Mutations in a minibinder against odorant-binding protein 23

The target was odorant-binding protein 23 from Mirini.

Target sequence: MYVFTVALSFALLNIVFTHPGHFDEDPECRPPHSHRHEEKECCKTPNLFSKNKDEMHELVHKCFEEAGIKKPHHGHHGPPPPGDEPPPPPPPPFHSKNNTKFECVEQCFLKNLELIDEEGDLKIDDFKALVGEKYTGDWASVGSAALEKCLEKTKTEEKESSKCKAGSKHVLLCIARESFINCPASDWTESEVCSDAKERVVKCPDIPPPMNH

Starting binder: MTGEEFYDSMSDDGFQDFFLVNMSALGNRPYDSLTPEEQRIADNLSELLGYMFDREDRRRRRR

Here is the predicted structure of the unmutated complex.
Amino acid sequence: MYVFTVALSFALLNIVFTHPGHFDEDPECRPPHSHRHEEKECCKTPNLFSKNKDEMHELVHKCFEEAGIKKPHHGHHGPPPPGDEPPPPPPPPFHSKNNTKFECVEQCFLKNLELIDEEGDLKIDDFKALVGEKYTGDWASVGSAALEKCLEKTKTEEKESSKCKAGSKHVLLCIARESFINCPASDWTESEVCSDAKERVVKCPDIPPPMNH
Amino acid sequence: MTGEEFYDSMSDDGFQDFFLVNMSALGNRPYDSLTPEEQRIADNLSELLGYMFDREDRRRRRR
């Protein structure tokens, strides 16, 4: 009786623990509707970068060209031209199945922001200085903890599978997620919408946090 | 939304952080795996890129 009972319990526990849910398929991670306009007010995260939009578009143009991502085409929203049908234009750049070239765009941005060296390694002290400059007051401990965790994550992702290793680490996304998750009470909006958004970002890897823009 | 409308709707504060974070989150994932809201952002980022490229091309021709 005891051995049979233990074996049954063990089998049930193995089923539960050997088949964890797929977070990318979890309905909580992929809600059909979001309170996006309300969620962007949940956390007033400091901005790491201060370039205005005009400076940004020059950098975007440079880095997308260097990464080999072709100029985006405006979609098909007029009637087709008459006569023989021309070949369809290529899909927009964010519609590809998996485009690791965006890692090379991110790496180009980091290089132009002087946050990586010529070998593509993160300049840890420069990163610490930037975060320390922008994450002040109640944000100081949040910023330092976020950077420490995100830099540790990059050590465990040290693989040669990516051609643009600094961009493959997604360090900026990691810092943004940790900042949102650990938002200080002084900059946090207490609401059910914001609590749900935080739980979603905590539970669901790789999704962007709500951001004010 | 057109790329120009999206570009004009965003503040200078936080534009760079928003662009880089969402590009990092959405650029490497298959489009069909995105939620409808993420697809809307990806579509807007694609239109924004088109506008920013056209604007930069115009600037280069003026030199």
């Amino acid at each position: 009786m005891y051995v049979f009972t233990v074996a049954l319990s063990f089998a049930l526990l193995n089923i539960v623990f050997t088949h964890p849910g797929h977070f990318d398929e979890d309905p909580e991670c992929r809600p059909p509707h979001s309170h996006r306009h309300e969620e962007k007010e949940c956390c007033k995260t400091p901005n790491l970068f201060s370039k205005n939009k005009d400076e940004m578009h020059e950098l975007v143009h440079k880095c997308f060209e260097e990464a080999g991502i072709k100029k985006p085409h405006h979609g098909h929203h007029g009637p087709p031209p008459p006569g023989d049908e021309p070949p369809p234009p290529p899909p927009p750049p964010f519609h590809s199945k998996n485009n690791t070239k965006f890692e090379c765009v991110e790496q180009c941005f980091l290089k132009n922001l002087e946050l990586i060296d010529e070998e593509g390694d993160l300049k840890i002290d420069d990163f610490k200085a930037l975060v320390g400059e922008k994450y002040t007051g109640d944000w100081a401990s949040v910023g330092s903890a976020a950077l420490e965790k995100c830099l540790e994550k990059t050590k465990t992702e040290e693989k040669e599978s990516s051609k643009c290793k600094a961009g493959s680490k997604h360090v900026l996304l990691c810092i943004a997620r940790e900042s949102f998750i650990n938002c200080p009470a002084s900059d946090w909006t207490e609401s059910e919408v914001c609590s749900d958004a935080k739980e979603r970002v905590v539970k669901c890897p790789d999704i962007p946090p709500p951001m004010n823009h | 939304m057109t790329g120009e409308e999206f570009y004009d709707s965003m503040s200078d504060d936080g534009f760079q952080d928003f662009f880089l974070v969402n590009m990092s989150a959405l650029g490497n994932r298959p489009y069909d795996s995105l939620t409808p809201e993420e697809q809307r952002i990806a579509d807007n980022l694609s239109e924004l890129l088109g506008y920013m490229f056209d604007r930069e091309d115009r600037r280069r021709r003026r030199r």

All structures and outcomes here were predicted by computation, and none was measured in a lab.

1. G27I and A42M enlarged two small binder residues. G27, in helix 2, had grazed target F94, N99 and F102, and A42, in helix 3, had grazed F94. Against the target, this form was predicted to perform far worse than the starting design. I27 lay against target F94 and F102, and M42 against P93. The added contact did not explain the loss, though crowding was one possibility.

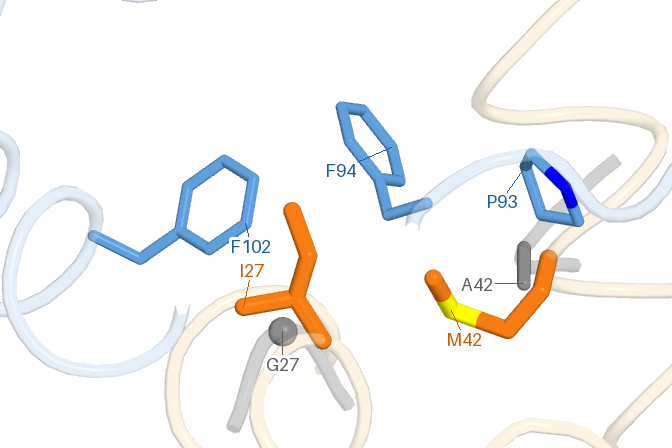
G27I and A42M near target P93, F94 and F102, with old side chains gray, new ones orange and target residues blue. In every panel, a dashed line is a polar contact in that particular model; the description keeps to bonds found in a majority of the models.

2. D13Q and D17F removed two acids from the starting binder. Loop residue D13 had only brushed target N47, while D17, in helix 2, had rested on N47 and L48 and hydrogen-bonded to the backbone of L48 and F49. The pair sharply lowered predicted affinity. No reliable binding arrangement emerged, so new contacts could not be assigned. A phenylalanine side chain cannot replace those hydrogen bonds, which made D17F the likelier cause.

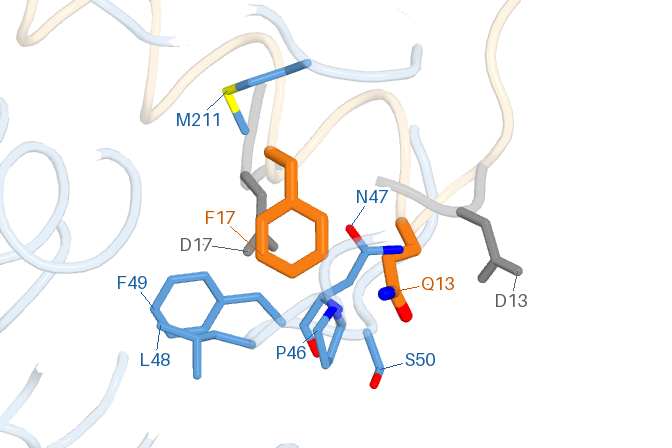
D17F and D13Q, laid onto the earlier pose, beside target P46 through S50 and M211.

3. D13E and P30E changed two binder loop residues that had made only glancing contact, D13 with target N47 and P30 with S96 and K97. The bottom line was much poorer predicted binding. E13 settled against target N47, and E30 skimmed S96 and N99. Binder D17 lost its contact with N47 and its bond to the L48 backbone. The longer E13 may have disturbed it, or losing proline may have loosened the other loop.

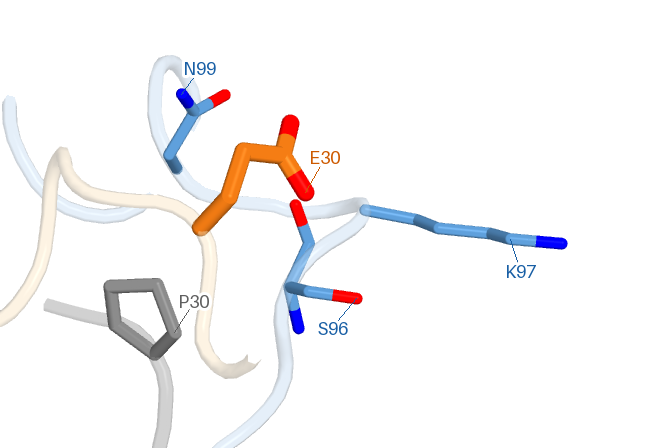
P30E near target S96, K97 and N99.

4. D17N and F19M both fell in binder helix 2. D17 had bonded to the backbone of target L48 and F49, and F19 had lain against M56, V60 and F64. The variant was dropped, as it was predicted to bind far worse. N17 made no such bonds, and M19 kept only V60. Binder L20 and V21 also lost contact with target L172, L173 and A176, suggesting that the helix sat less snugly.

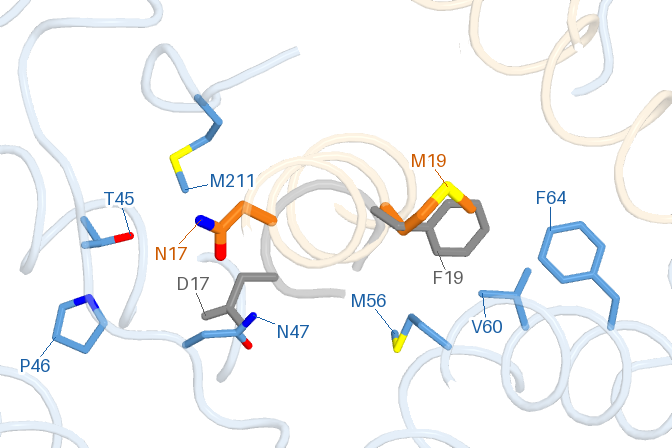
D17N and F19M with target T45, P46, N47, M56, V60, F64 and M211.

5. A42I and R59Y changed binder helix 3, where A42 had grazed target F94 and R59 had formed a salt bridge with E58. The variant was expected to bind about as well as the starting design, which was retained. I42 reached target H95, while Y59 found no lasting partner. The salt bridge seemed dispensable or compensated. Position 42 could evidently accept some bulk, pointing tentatively to G27I as the problem in design 1.

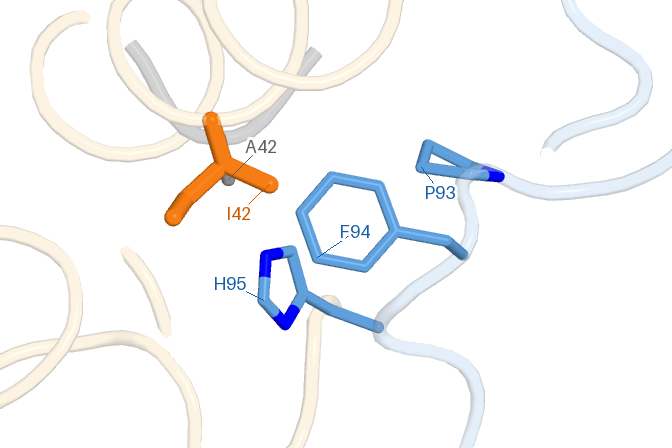
A42I near target P93, F94 and H95.

6. M23F and L49A changed two binder residues that shared target F64 and F94. M23, in helix 2, had also touched F102, V105 and E106, and L49, in helix 3, had touched P72 and P93. This form was predicted to outperform the starting design and became the best design so far. F23 kept the methionine's partners and added target F109, while A49 only skimmed V60 and F64. The ring plausibly suited this aromatic pocket and the alanine may have made room, but their effects were not separated.

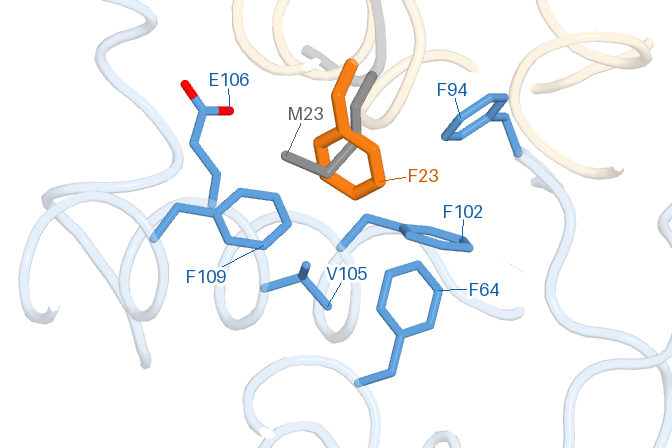
M23F among target F64, F94, F102, V105, E106 and F109.

7. Y7M and Y31F replaced two binder tyrosines. Y7, in helix 1, had lain against target K53 and H57 and hydrogen-bonded to K53, D54 and H57. Loop residue Y31 had touched H95. The pair lowered predicted affinity relative to design 6. M7 held only target K53, and F31 shifted to P93. Methionine lacks tyrosine's hydroxyl and ring, so the lost bonds to target D54 and H57 offered a likely explanation.

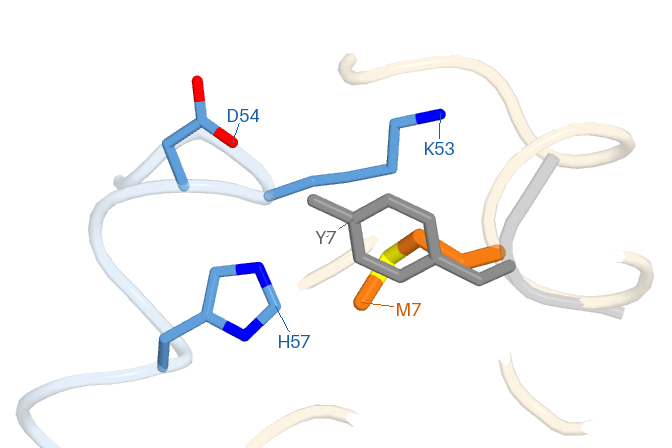
Y7M beside target K53, D54 and H57.

8. L26V shortened a residue in binder helix 2, and E38Q neutralized one in helix 3. They had made only faint contact, with target F94 and I207 respectively. The net result was improved predicted binding, and both joined M23F and L49A in the best design so far. V26 had no steady target contact, but Q38 bonded to the backbone of target D206 and rested on I207. Binder R29 also gained a salt bridge with D206. A neutral amide, able to donate a hydrogen bond, probably suited this acidic spot better than glutamate.

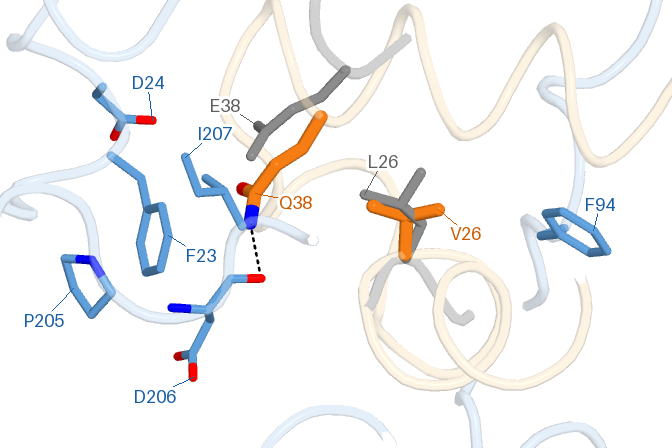
E38Q and L26V with target F23, D24, F94, P205, D206 and I207.

9. R40E and S46N changed binder helix 3. R40 had lain against target R36 despite their like charges, and S46 against P93 and F94. The variant was predicted to bind worse than design 8 and was set aside. E40 formed a salt bridge with R36, and N46 kept the serine's partners. However, binder E37 lost its own bridge to R36, so the new charge pair may merely have replaced an existing one.

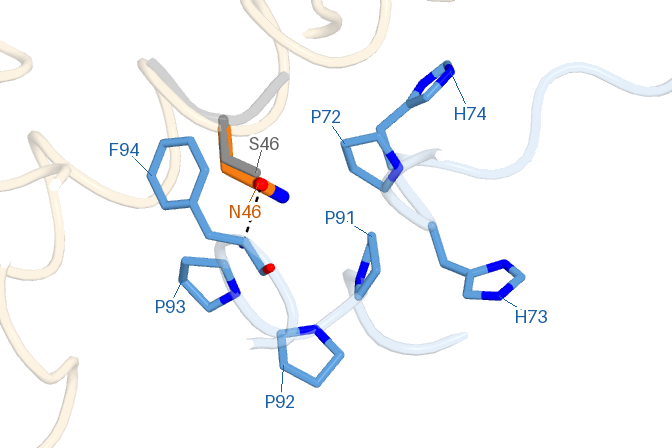
S46N near target P72 through H74 and P91 through F94.

10. G14E and Q38E added two acids to the binder. Loop residue G14 had brushed target N47 and H213, and Q38 had engaged D206 and I207. The variant was expected to bind far less avidly than the best design so far. E38 lost steady contact, consistent with a preference for the amide. E14 only grazed target H213, and binder D17 lost its hold on N47 and L48, so replacing the flexible glycine may also have contributed.

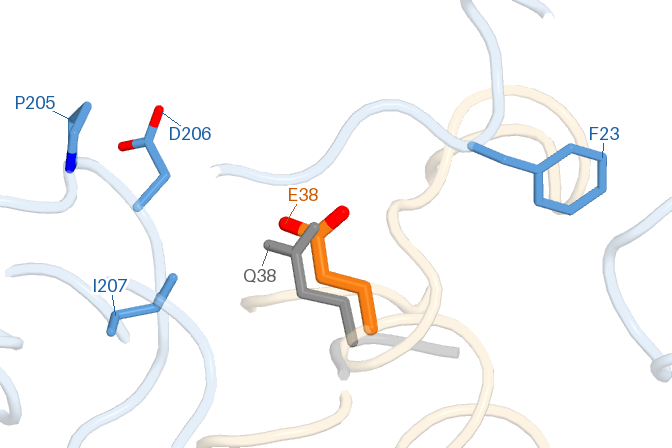
Q38E near target F23, P205, D206 and I207.

11. Q16F and Y31F introduced two phenylalanines. Q16, in binder helix 2, had touched target F49, K51 and M56 and bonded to the backbone of S50 and K51. Binder Y31 had lain against P92, P93 and H95. This form was modelled as on a par with design 8, which stayed. F16 traded the hydrogen bonds for additional contact with target E55, L59 and L113, perhaps an even exchange. F31 kept H95 and made a backbone bond with S96. Its apparent tolerance here cast more suspicion on Y7M in design 7.

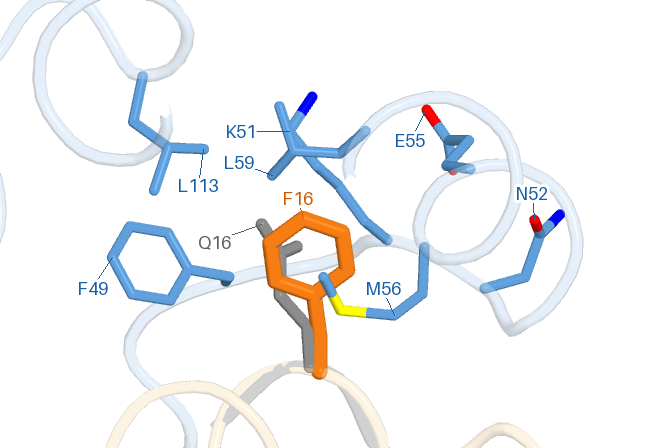
Q16F among target F49, K51, N52, E55, M56, L59 and L113.

12. F23M restored the binder's original methionine, and T35F enlarged a loop residue. F23 had filled the target's aromatic pocket, while T35 had no regular partner. The pair left predicted affinity essentially unchanged and was not kept. M23 retained target F64, F102 and V105 but not F94, E106 or F109, and F35 reached P205. Either the new contact compensated, or the ring at 23 mattered less than design 6 had suggested.

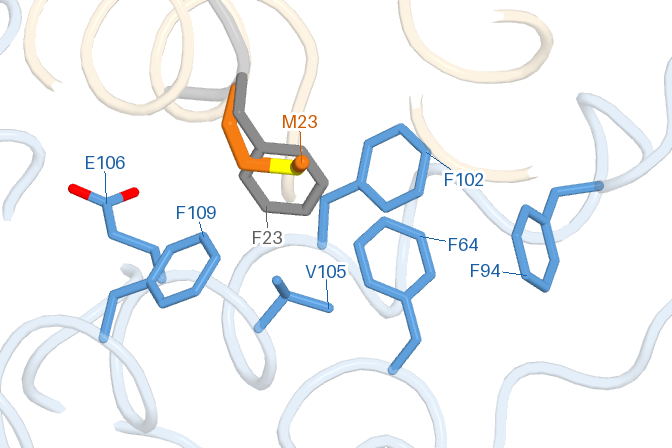
F23M among target F64, F94, F102, V105, E106 and F109.

13. Q16S and D17Q changed neighbors in binder helix 2. Q16 had bonded to the backbone of target S50 and K51, and D17 to that of L48 and F49. On balance, predicted binding was unaffected, and design 8 remained. S16 bonded to the target backbone at F49 and K51, while Q17 kept the L48 bond and touched N47 and M211. Unlike N17 earlier, Q17 still held this loop, suggesting that the bonding mattered more than the negative charge.

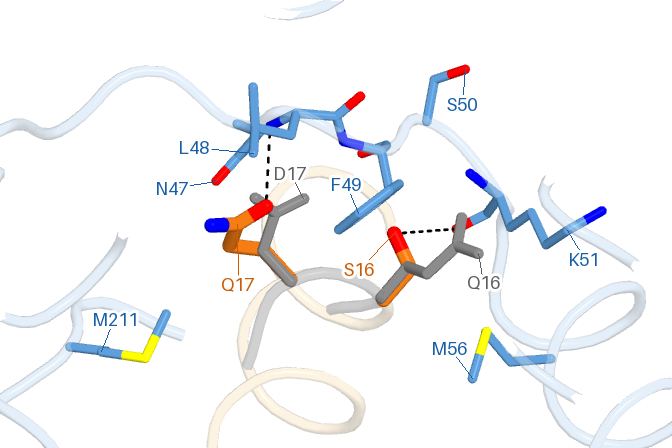
Q16S and D17Q beside target N47 through K51, M56 and M211.

14. N28S and E37S shortened two polar binder residues. Loop residue N28 had touched target F102 and H170 and bonded to E103, E106 and G167. E37, in helix 3, had touched R30 and P31 and paired with R36. The prediction was no gain and no loss, so neither was adopted. S28 bonded to target E106 and H170, while S37 merely skimmed R30. Serine seemed polar enough for 28, and the salt bridge appeared nonessential.

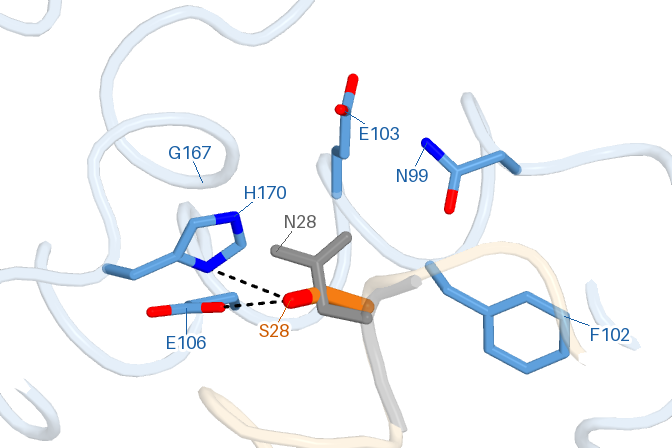
N28S near target N99, F102, E103, E106, G167 and H170.

15. T35D changed a binder loop residue without a steady partner, and F53Y added a hydroxyl in helix 3, where F53 had lain against target H61, F64, E65 and K70. The variant was expected to bind about as well as the best design so far and was not retained. Y53 lost target K70 but hydrogen-bonded to E65, and D35 grazed C29 and I207. Keeping the ring probably preserved what mattered at 53.

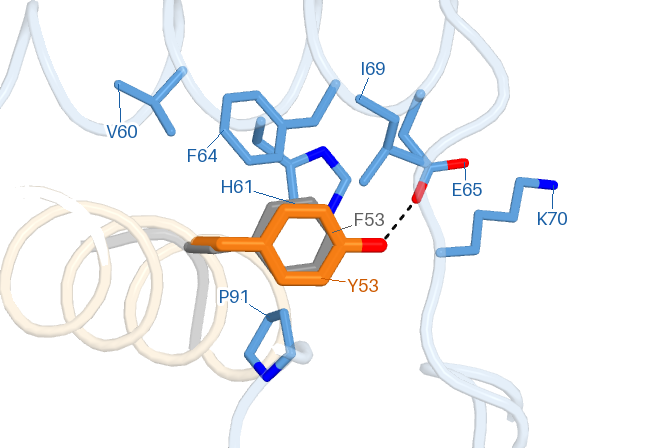
F53Y with target V60, H61, F64, E65, I69, K70 and P91.

16. A49L and R55K changed binder helix 3. A49 had lightly touched target V60, F64, P72 and F94, and R55 had rested on H57 and formed a salt bridge with target D54. This form was predicted to perform worse than design 8. L49 pressed against target F64, P72 and F94, while K55 kept H57 but lost the bridge. Leucine may have crowded the pocket shared with binder F23, in keeping with design 6, although R55K could also have been responsible.

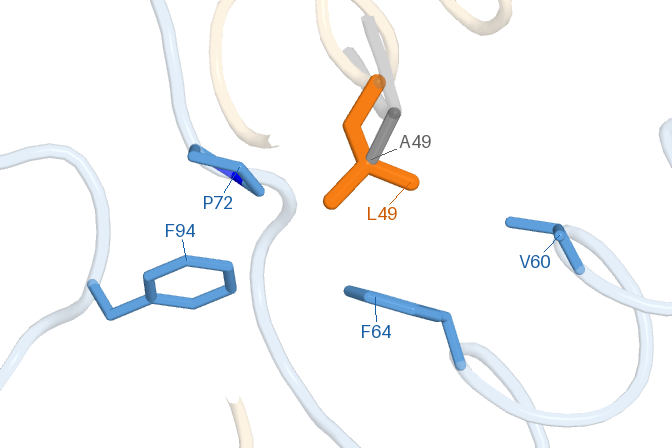
A49L among target V60, F64, P72 and F94.

17. R40S and L45Y also fell in binder helix 3, where R40 had touched target R36 and L45 had lain against F94. Together they lowered predicted affinity, and design 8 stood. S40 made no lasting contact, and Y45 only brushed F94. Binder N22 and I41 both lost target P208. Tyrosine may have fitted poorly, though both designs that replaced R40 fared worse, so the arginine may have been useful despite its charge.

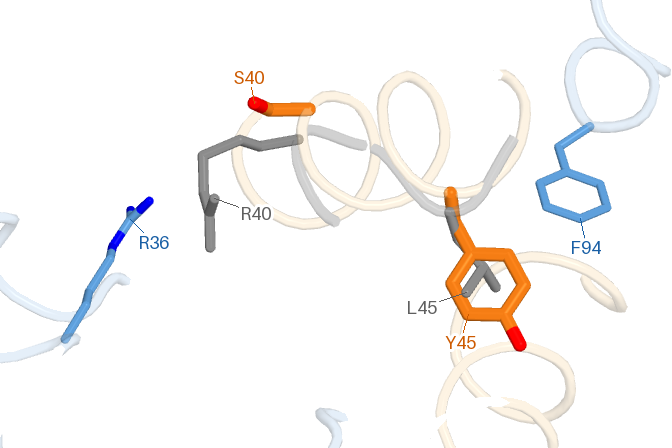
R40S and L45Y with target R36 and F94.

18. G27E and M52R put charges into binder helices 2 and 3. G27 had skimmed target F94 and F102, and M52 had rested on H57. The upshot was much poorer predicted binding, and the design was discarded. The complex could not be modelled with confidence, leaving the new contacts unknown. As with isoleucine in design 1, a side chain at 27 may have lacked room, but M52R could not be excluded.

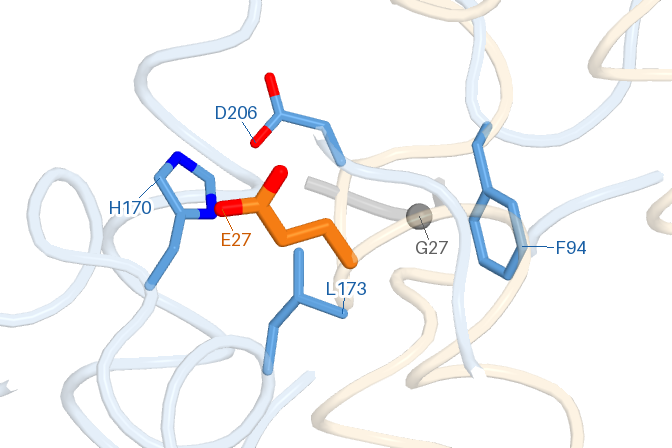
G27E, laid onto the earlier pose, near target F94, H170, L173 and D206.

Design 8, carrying M23F, L26V, E38Q and L49A, was the best overall. It was predicted to bind far better than the start, with a confidently modelled interface.

Final binder: MTGEEFYDSMSDDGFQDFFLVNFSAVGNRPYDSLTPEQQRIADNLSELAGYMFDREDRRRRRR

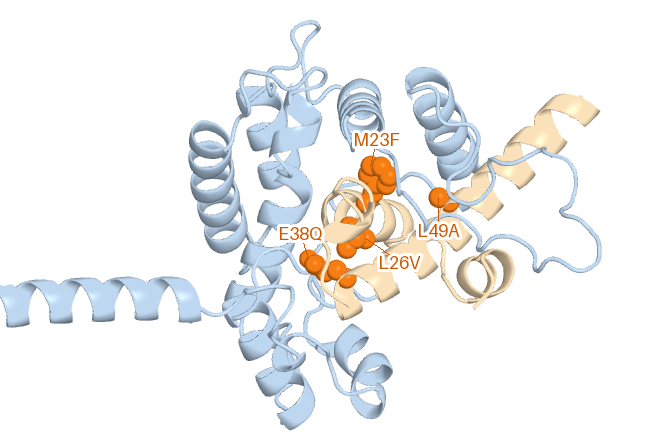
The final complex, with the target pale blue, the binder pale orange and side chains that differ from the start as orange spheres.

Every design changed two residues, so preferences at single positions remained inferences. The predictions favored a hydrophobic face on binder helix 2, with F19, L20 and V21 covering target M56, V60, F109, L172 and L173, and phenylalanine or possibly methionine at 23 in the aromatic pocket. Binder helix 3 did best with a small residue at 49, leucine at 45 and an aromatic ring at 53.

Around that core, the predictions favored hydrogen bonding: binder Y7 to target H57, aspartate or glutamine at 17 to the target backbone around L48, asparagine or serine at 28 to target E106, and a neutral amide at 38 to target D206. Binder positions 16, 35, 37 and 59 appeared permissive.

The mutations to avoid, going by the predictions, were those replacing binder G27, D13, G14 or R40, placing phenylalanine or asparagine at 17, or restoring the acid at 38. Extra contacts or a new salt bridge did not by themselves improve predicted binding.